The target is a 2Fe-2S ferredoxin-type domain-containing protein from Chloroflexota.

Target sequence: MPKLTIRPLNVEIEAPEGATIMAAAQAQGYYWPTTCGGEGRCTTCACLVLRGMEHLSPRGRTEERVLVEERGRQVLEQPVRLACQARVHGGDVDVEKPGVRLPFALSPSSLGLAEGEE

Starting minibinder sequence: GPSKADIASDVMAFIKKTGGKPSPKEVADFLLRMIKKYKSPEMVANIALDQFMERGAFKDFDALEKEAKKTGDKILLMVVRYMKKYAPQYQ

Predicted complex (target, then binder):
């Protein structure tokens, strides 16, 4: 089972073959920043691939177009992928994505009654 | 239900209206209005944090928490504390 490591959150999760980076994280209960809901129309989900780019599906034409449109052509020379489009195949992947985190939830401690909860 | 795009559009309009440098009080008042308007504290917290941090439009979350406490609104305070917990990821 490929492993996906996400920084700076510093979690390691299982990423089944063929799962997108974003879907693998969401299956483990993490929030991944997104505006378009994973439809590949924006770059909010974009992450930097620190290691294992060879274990990701190639960028498709739509992913390249969206990345270039929002960030310029130079982005294609950087290890930047749309997490909602890049699928894991054949090995481990390490990414950097500020904002990946546990989801917001209302709980007794979140209501301010337990000020010591971190 | 509420649209992520509508919430994001409102956040961007707020950032623009405040010149990219909203005060903690302005942010607290804005977030309270957004929570009431969209009735989804989760979506407001996530989208507002994402947009503020990606654009570098806000960073004084200690002052924001003080403003949220002044309102007496417990949901707003929870939203602000959530944002404060994860904002450091964007160092």
């Amino acid at each position: 089972m490929p492993k996906l490591t996400i920084r700076p959150l510093n979690v390691e999760i299982e990423a089944p073959e063929g799962a997108t980076i974003m879907a693998a994280a969401q299956a483990q209960g993490y929030y991944w920043p997104t505006t378009c809901g994973g439809e590949g129309r924006c770059t909010t989900c974009a992450c930097l691939v620190l290691r294992g780019m060879e274990h990701l599906s190639p960028r498709g034409r739509t992913e390249e177009r969206v990345l270039v449109e929002e960030r310029g052509r130079q982005v294609l020379e950087q290890p930047v992928r749309l997490a909602c489009q890049a699928r894991v195949h054949g090995g481990d992947v390490d990414v950097e994505k500020p904002g990946v985190r546990l989801p917001f939830a209302l709980s007794p401690s979140s209501l301010g009654l337990a000020e010591g909860e971190e | 239900g509420p649209s992520k795009a509508d919430i994001a559009s409102d956040v961007m309009a707020f950032i623009k209206k405040t010149g990219g440098k909203p005060s903690p009080k302005e942010v607290a008042d804005f977030l309270l209005r957004m929570i009431k308007k969209y009735k989804s504290p989760e979506m407001v917290a996530n989208i507002a944090l994402d947009q503020f941090m990606e654009r570098g439009a806000f960073k004084d979350f200690d002052a924001l928490e003080k403003e949220a406490k002044k309102t007496g609104d417990k949901i707003l305070l929870m939203v602000v504390r959530y944002m404060k917990k994860y904002a450091p990821q964007y160092q």

Every structure here, and every gain or loss in binding, comes from computation rather than measurement.

## E42I, K85E and Y90V

Binder E42 packs on target F104, binder Y90 rests on target P98 and G99, and binder K85 has no steady contact. Would E42I, K85E and Y90V be expected to raise or lower binding relative to the starting design?

Lower it greatly, most likely. The design cannot be placed reliably on the target, so the three effects cannot be separated.

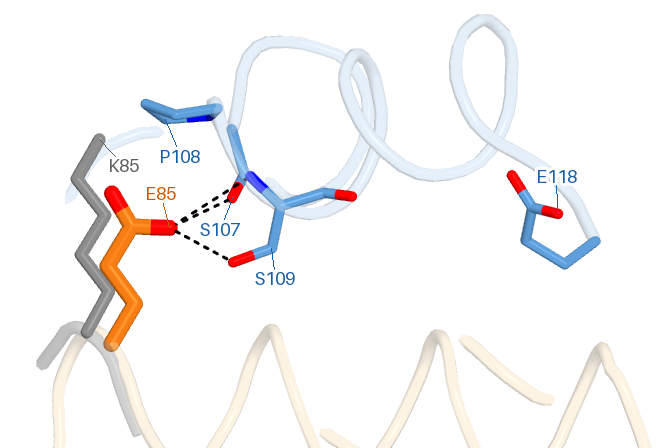
K85E near target S107, P108 and E118, with the old side chain gray, the new one orange and target residues blue. Throughout, dashed lines are the polar contacts of just the one model drawn; some don't hold up in repeat predictions, and the text doesn't count them.

## L49R and M78Y

Binder L49 grazes target R101, while binder M78 packs on target F104, L106 and L111. Are L49R and M78Y tolerated without loss of predicted affinity?

No, much is lost, and the binding pose becomes uncertain. Charge repulsion near target R101 or crowding by the tyrosine could be responsible.

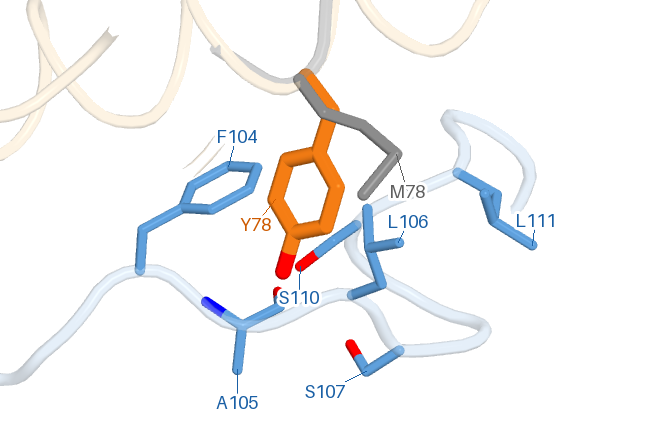
M78Y, laid onto the earlier pose, beside target F104, L106 and L111.

## A45W, N46L and M78I

Binder A45 lies at the edge of target R101. Binder N46 hydrogen-bonds to that arginine and packs on target Y31, and binder M78 contacts target F104, L106 and L111. Weaker or stronger: the modelled binding with A45W, N46L and M78I?

Far weaker, with no dependable pose. Leucine lacks asparagine's hydrogen-bonding side chain, though either other swap could contribute.

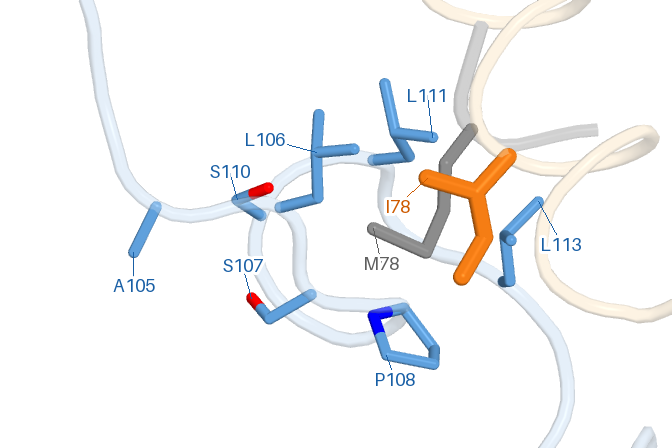
M78I near target L106, S110 and L111.

## K4M, D50E and E54Q

Binder K4 skims target T34, T35 and G37, and binder E54 skims target T44. Binder D50 packs on target Y31 and P33, hydrogen-bonds to Y31 and forms a salt bridge with target R101. Is it true that K4M, D50E and E54Q would impair predicted recognition?

Not true; it improves, and this becomes the best design so far. Binder M4 packs on target T34 and T35, binder E50 trades its polar bonds for packing on target P33 and T44, and binder Q54 has no steady partner. Binder Y82 gains a hydrogen bond to the target F104 backbone, while binder N46 loses its backbone bond to R101. The added packing may help, but the credit belongs to the set.

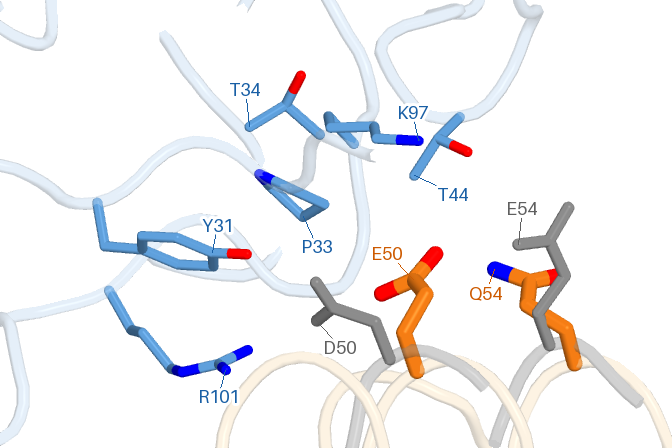
D50E and E54Q near target Y31, P33, T44 and R101.

## I47Q

Binder I47 only brushes target T34. Is I47Q expected to increase affinity over the best design so far?

No; a decrease is expected, so the swap is set aside. The glutamine hydrogen-bonds to target T35 and the T34 backbone, but the pose shifts and binder P41, E42 and M78 all leave target F104. That loss probably outweighs the new bonds and fresh packing elsewhere.

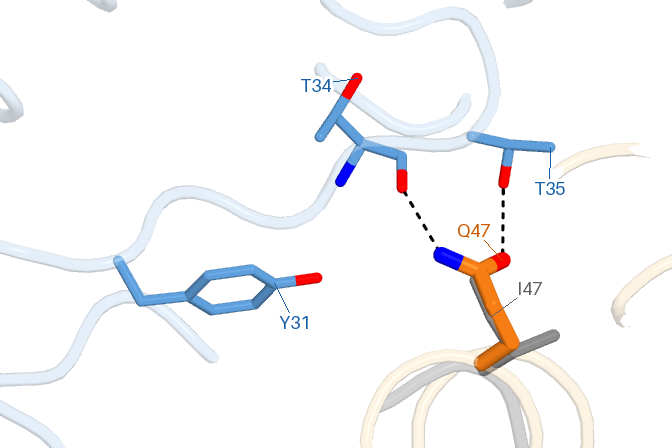
I47Q beside target Y31, T34 and T35.

## V79T

Binder V79 packs on target F104. Would V79T be expected to raise or lower binding?

Lower it sharply, most likely. The threonine loses that contact and merely grazes target L106, and binder Y82 loses its hydrogen bond to the target L102 backbone. Threonine resembles valine in shape, so its hydroxyl probably suits the nonpolar ring poorly.

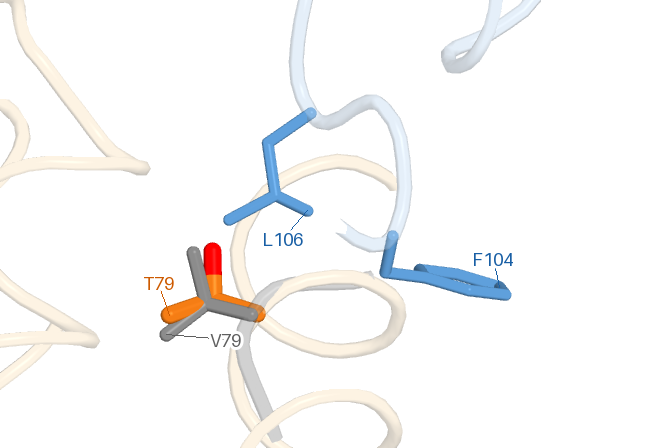
V79T beside target F104 and L106.

## A8V, P41Y and N46L

Binder A8 is just within reach of target T35, binder P41 packs on target F104, and binder N46 contacts target Y31 and R101. Are A8V, P41Y and N46L tolerated without loss of predicted affinity?

No, the loss is large and no trustworthy pose emerges. N46L again comes with other swaps, so it remains only a suspect.

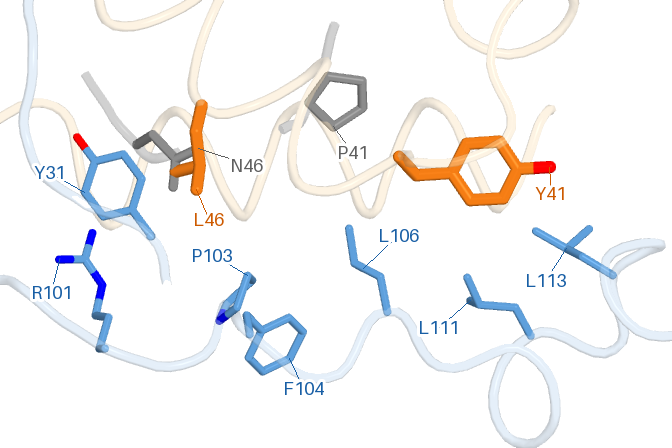
N46L and P41Y near target Y31, R101 and F104.

## M4D

Binder M4 packs on target T34 and T35. Weaker or stronger: the modelled binding with M4D?

Much weaker. Aspartate scarcely reaches target T35, probably being too short and polar to cover the threonines.

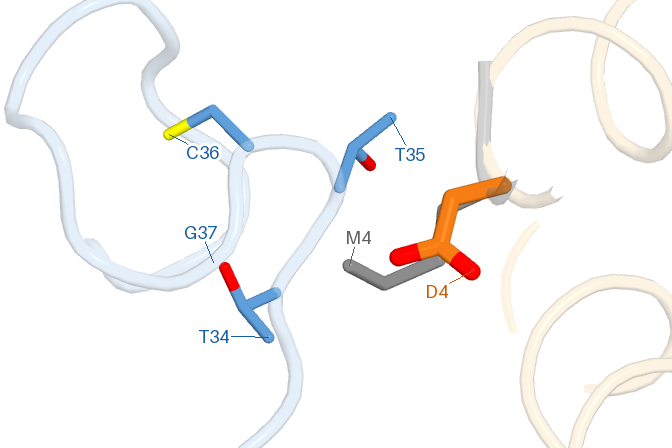
M4D beside target T34, T35 and G37.

## M4Q and K74N

Binder M4 rests on target T34 and T35, while binder K74 hardly meets target E118. Is it true that M4Q and K74N would impair predicted recognition?

True, and severely. Binder N74 packs on target L113, but binder Q4 only skims the threonines. This fits a preference for a nonpolar side chain at binder position 4, although K74N may share the blame.

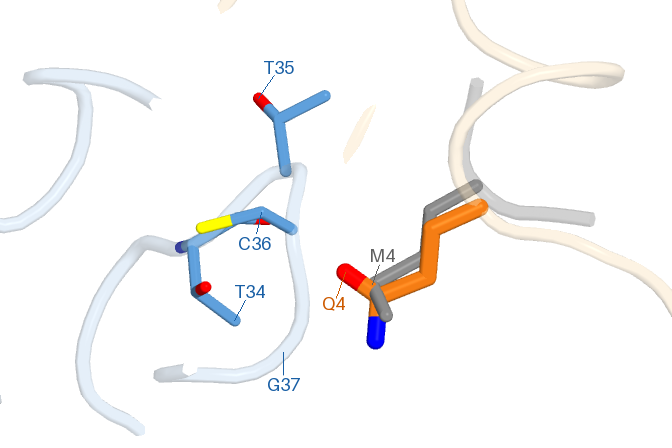
M4Q beside target T34, T35 and G37.

## L49F

Binder L49 makes glancing contact with target R101. Is L49F expected to increase affinity?

No; a decrease is expected. The ring packs on target R101 and binder E50 gains a salt bridge to it, but binder N46 loses its hydrogen bond to that arginine and E50 leaves target T44. The rearrangement apparently costs more than it adds.

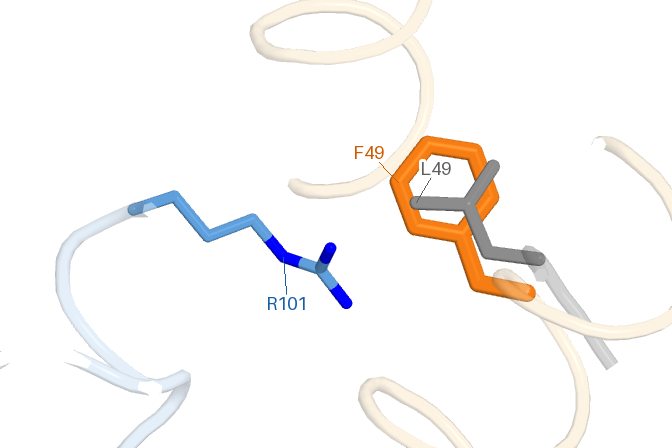
L49F beside target R101.

## M4Q and Y82L

Binder M4 covers target T34 and T35. Binder Y82 packs on target R101, P103, F104 and L111, and hydrogen-bonds to R101 and the backbone of L102 and F104. Would M4Q and Y82L be expected to raise or lower binding?

Lower it greatly, most likely, leaving no reliable pose. Leucine lacks tyrosine's ring and hydroxyl, but M4Q may also be costly.

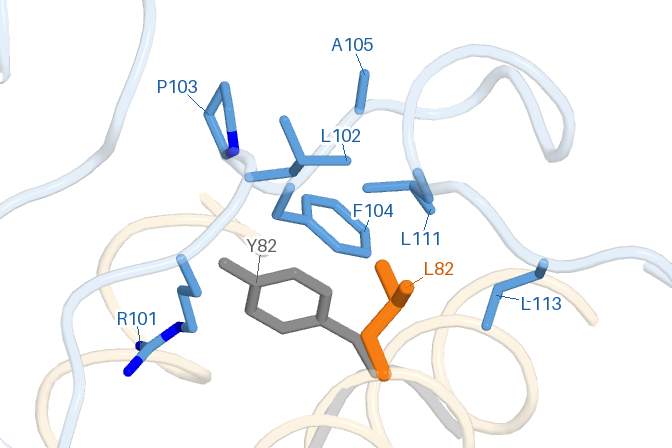
Y82L, laid onto the earlier pose, near target R101, L102, P103 and F104.

## M4R

Binder M4 lies against target T34 and T35. Is M4R tolerated without loss of predicted affinity?

No, affinity falls, though less than with aspartate. Arginine still packs on both threonines, so its long chain may partly stand in for methionine while its charge suits the spot less well.

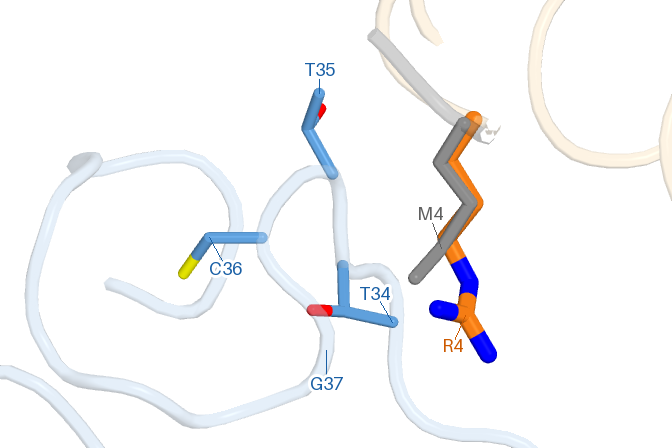
M4R beside target T34, T35 and G37.

## A5M and I47Q

Binder A5 and I47 lightly touch target T35 and T34, respectively. Weaker or stronger: the modelled binding with A5M and I47Q?

Stronger, and both swaps join the best design so far. Binder M5 packs on target T35, and binder Q47 again hydrogen-bonds to T35 and the T34 backbone, this time with the target F104 contacts intact. Since I47Q alone lowers predicted binding, A5M makes the difference, perhaps by steadying the pose.

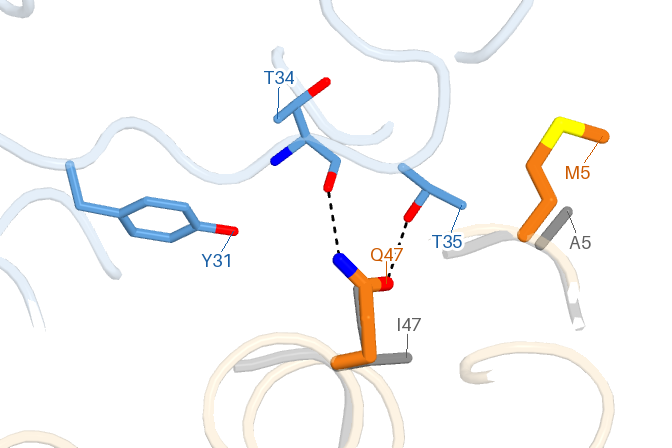
I47Q and A5M near target Y31, T34 and T35.

## M78Q

Binder M78 now packs on target F104, L106, S107 and P108. Is it true that M78Q would impair predicted recognition?

Not true; it improves, and the swap is kept. Glutamine packs on target F104, L106, S107 and S110 and hydrogen-bonds to S110 and the S107 backbone. Its slender chain and polar tip seem to suit this mixed surface, despite lost packing elsewhere on target L111 and L113.

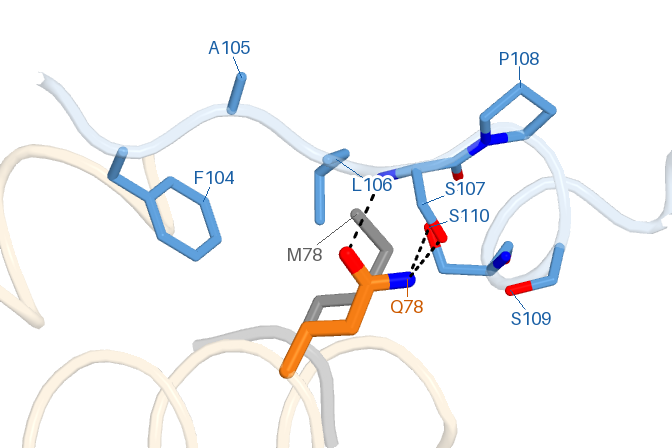
M78Q beside target F104, L106, S107 and S110.

## M5R and E50V

Binder M5 packs on target T35, and binder E50 on target T44. Are M5R and E50V expected to increase affinity?

No; a large decrease is expected. Both contacts persist, but binder R5 sits near the like charge of target R41, and binder Y90 loses a hydrogen bond to target R101. Repulsion is plausible, though E50V may matter too.

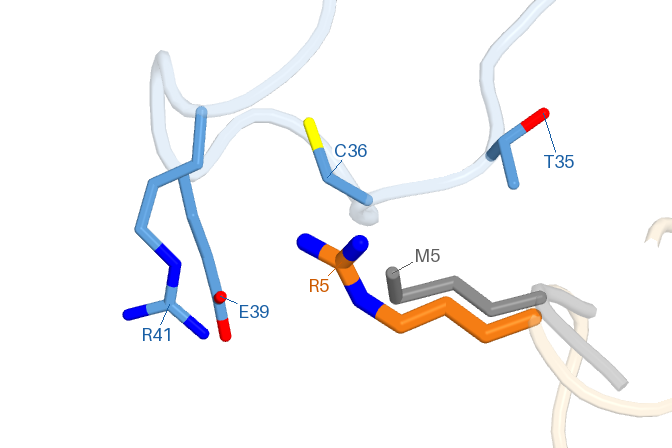
M5R near target T35, E39 and R41.

## V79Y, Y82I and Y90E

Binder V79 packs on target F104, and binder Y82 grips target R101 through F104. Binder Y90 rests on target P98 and G99 and hydrogen-bonds to R101. Would V79Y, Y82I and Y90E be expected to raise or lower binding?

Lower it greatly, most likely, with no credible pose. Losing two tyrosines or crowding target F104 could each explain this.

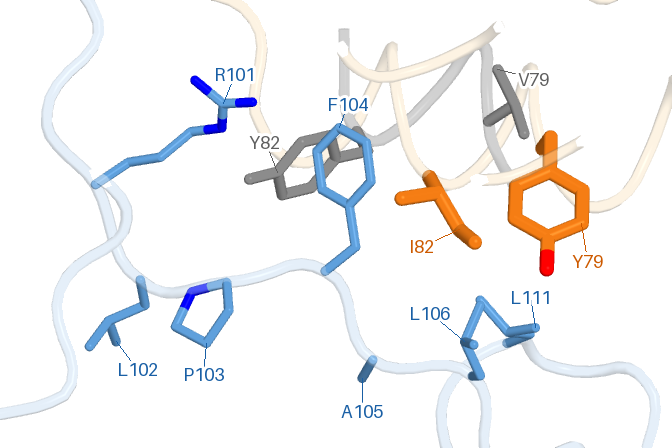
Y82I and V79Y near target R101, P103 and F104.

## The overall best design

The best design carries K4M, A5M, I47Q, D50E, E54Q and M78Q. Its modelled interface is confident, and its predicted binding is far better than the starting design's.

Final sequence: GPSMMDIASDVMAFIKKTGGKPSPKEVADFLLRMIKKYKSPEMVANQALEQFMQRGAFKDFDALEKEAKKTGDKILLQVVRYMKKYAPQYQ

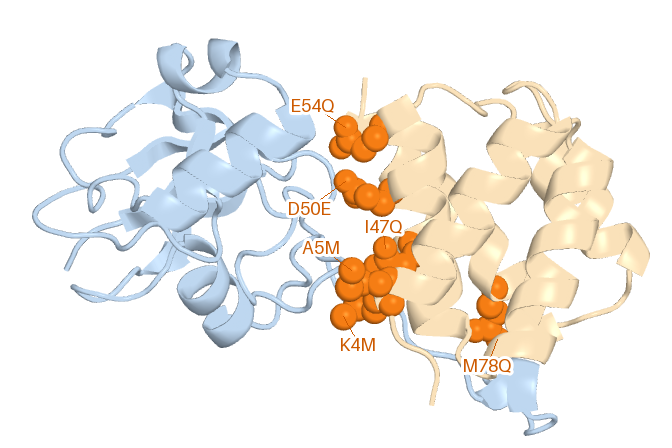
The final complex, with the target pale blue, the binder pale orange and changed side chains as orange spheres.

## What does this target want from a binder?

Around target F104, the predictions favor a small nonpolar valine at binder position 79, with binder P41 and E42 also against the ring. Glutamine at binder position 78 adds hydrogen bonds to target S107 and S110.

Along target P98 to F104, the favored design keeps binder N46, Y82, Y86, Q89 and Y90, which supply polar bonds and aromatic packing. The evidence here is indirect, since none is swapped alone.

At target T34 and T35, the predictions favor methionines at binder positions 4 and 5, with binder Q47 supported only alongside M5. Binder E50 packs on target T44.

The predictions argue against charge at binder position 4, threonine at 79 and phenylalanine at 49, and more tentatively against positive charge near target R41. New hydrogen bonds appear to pay off only when the packing on target F104 survives.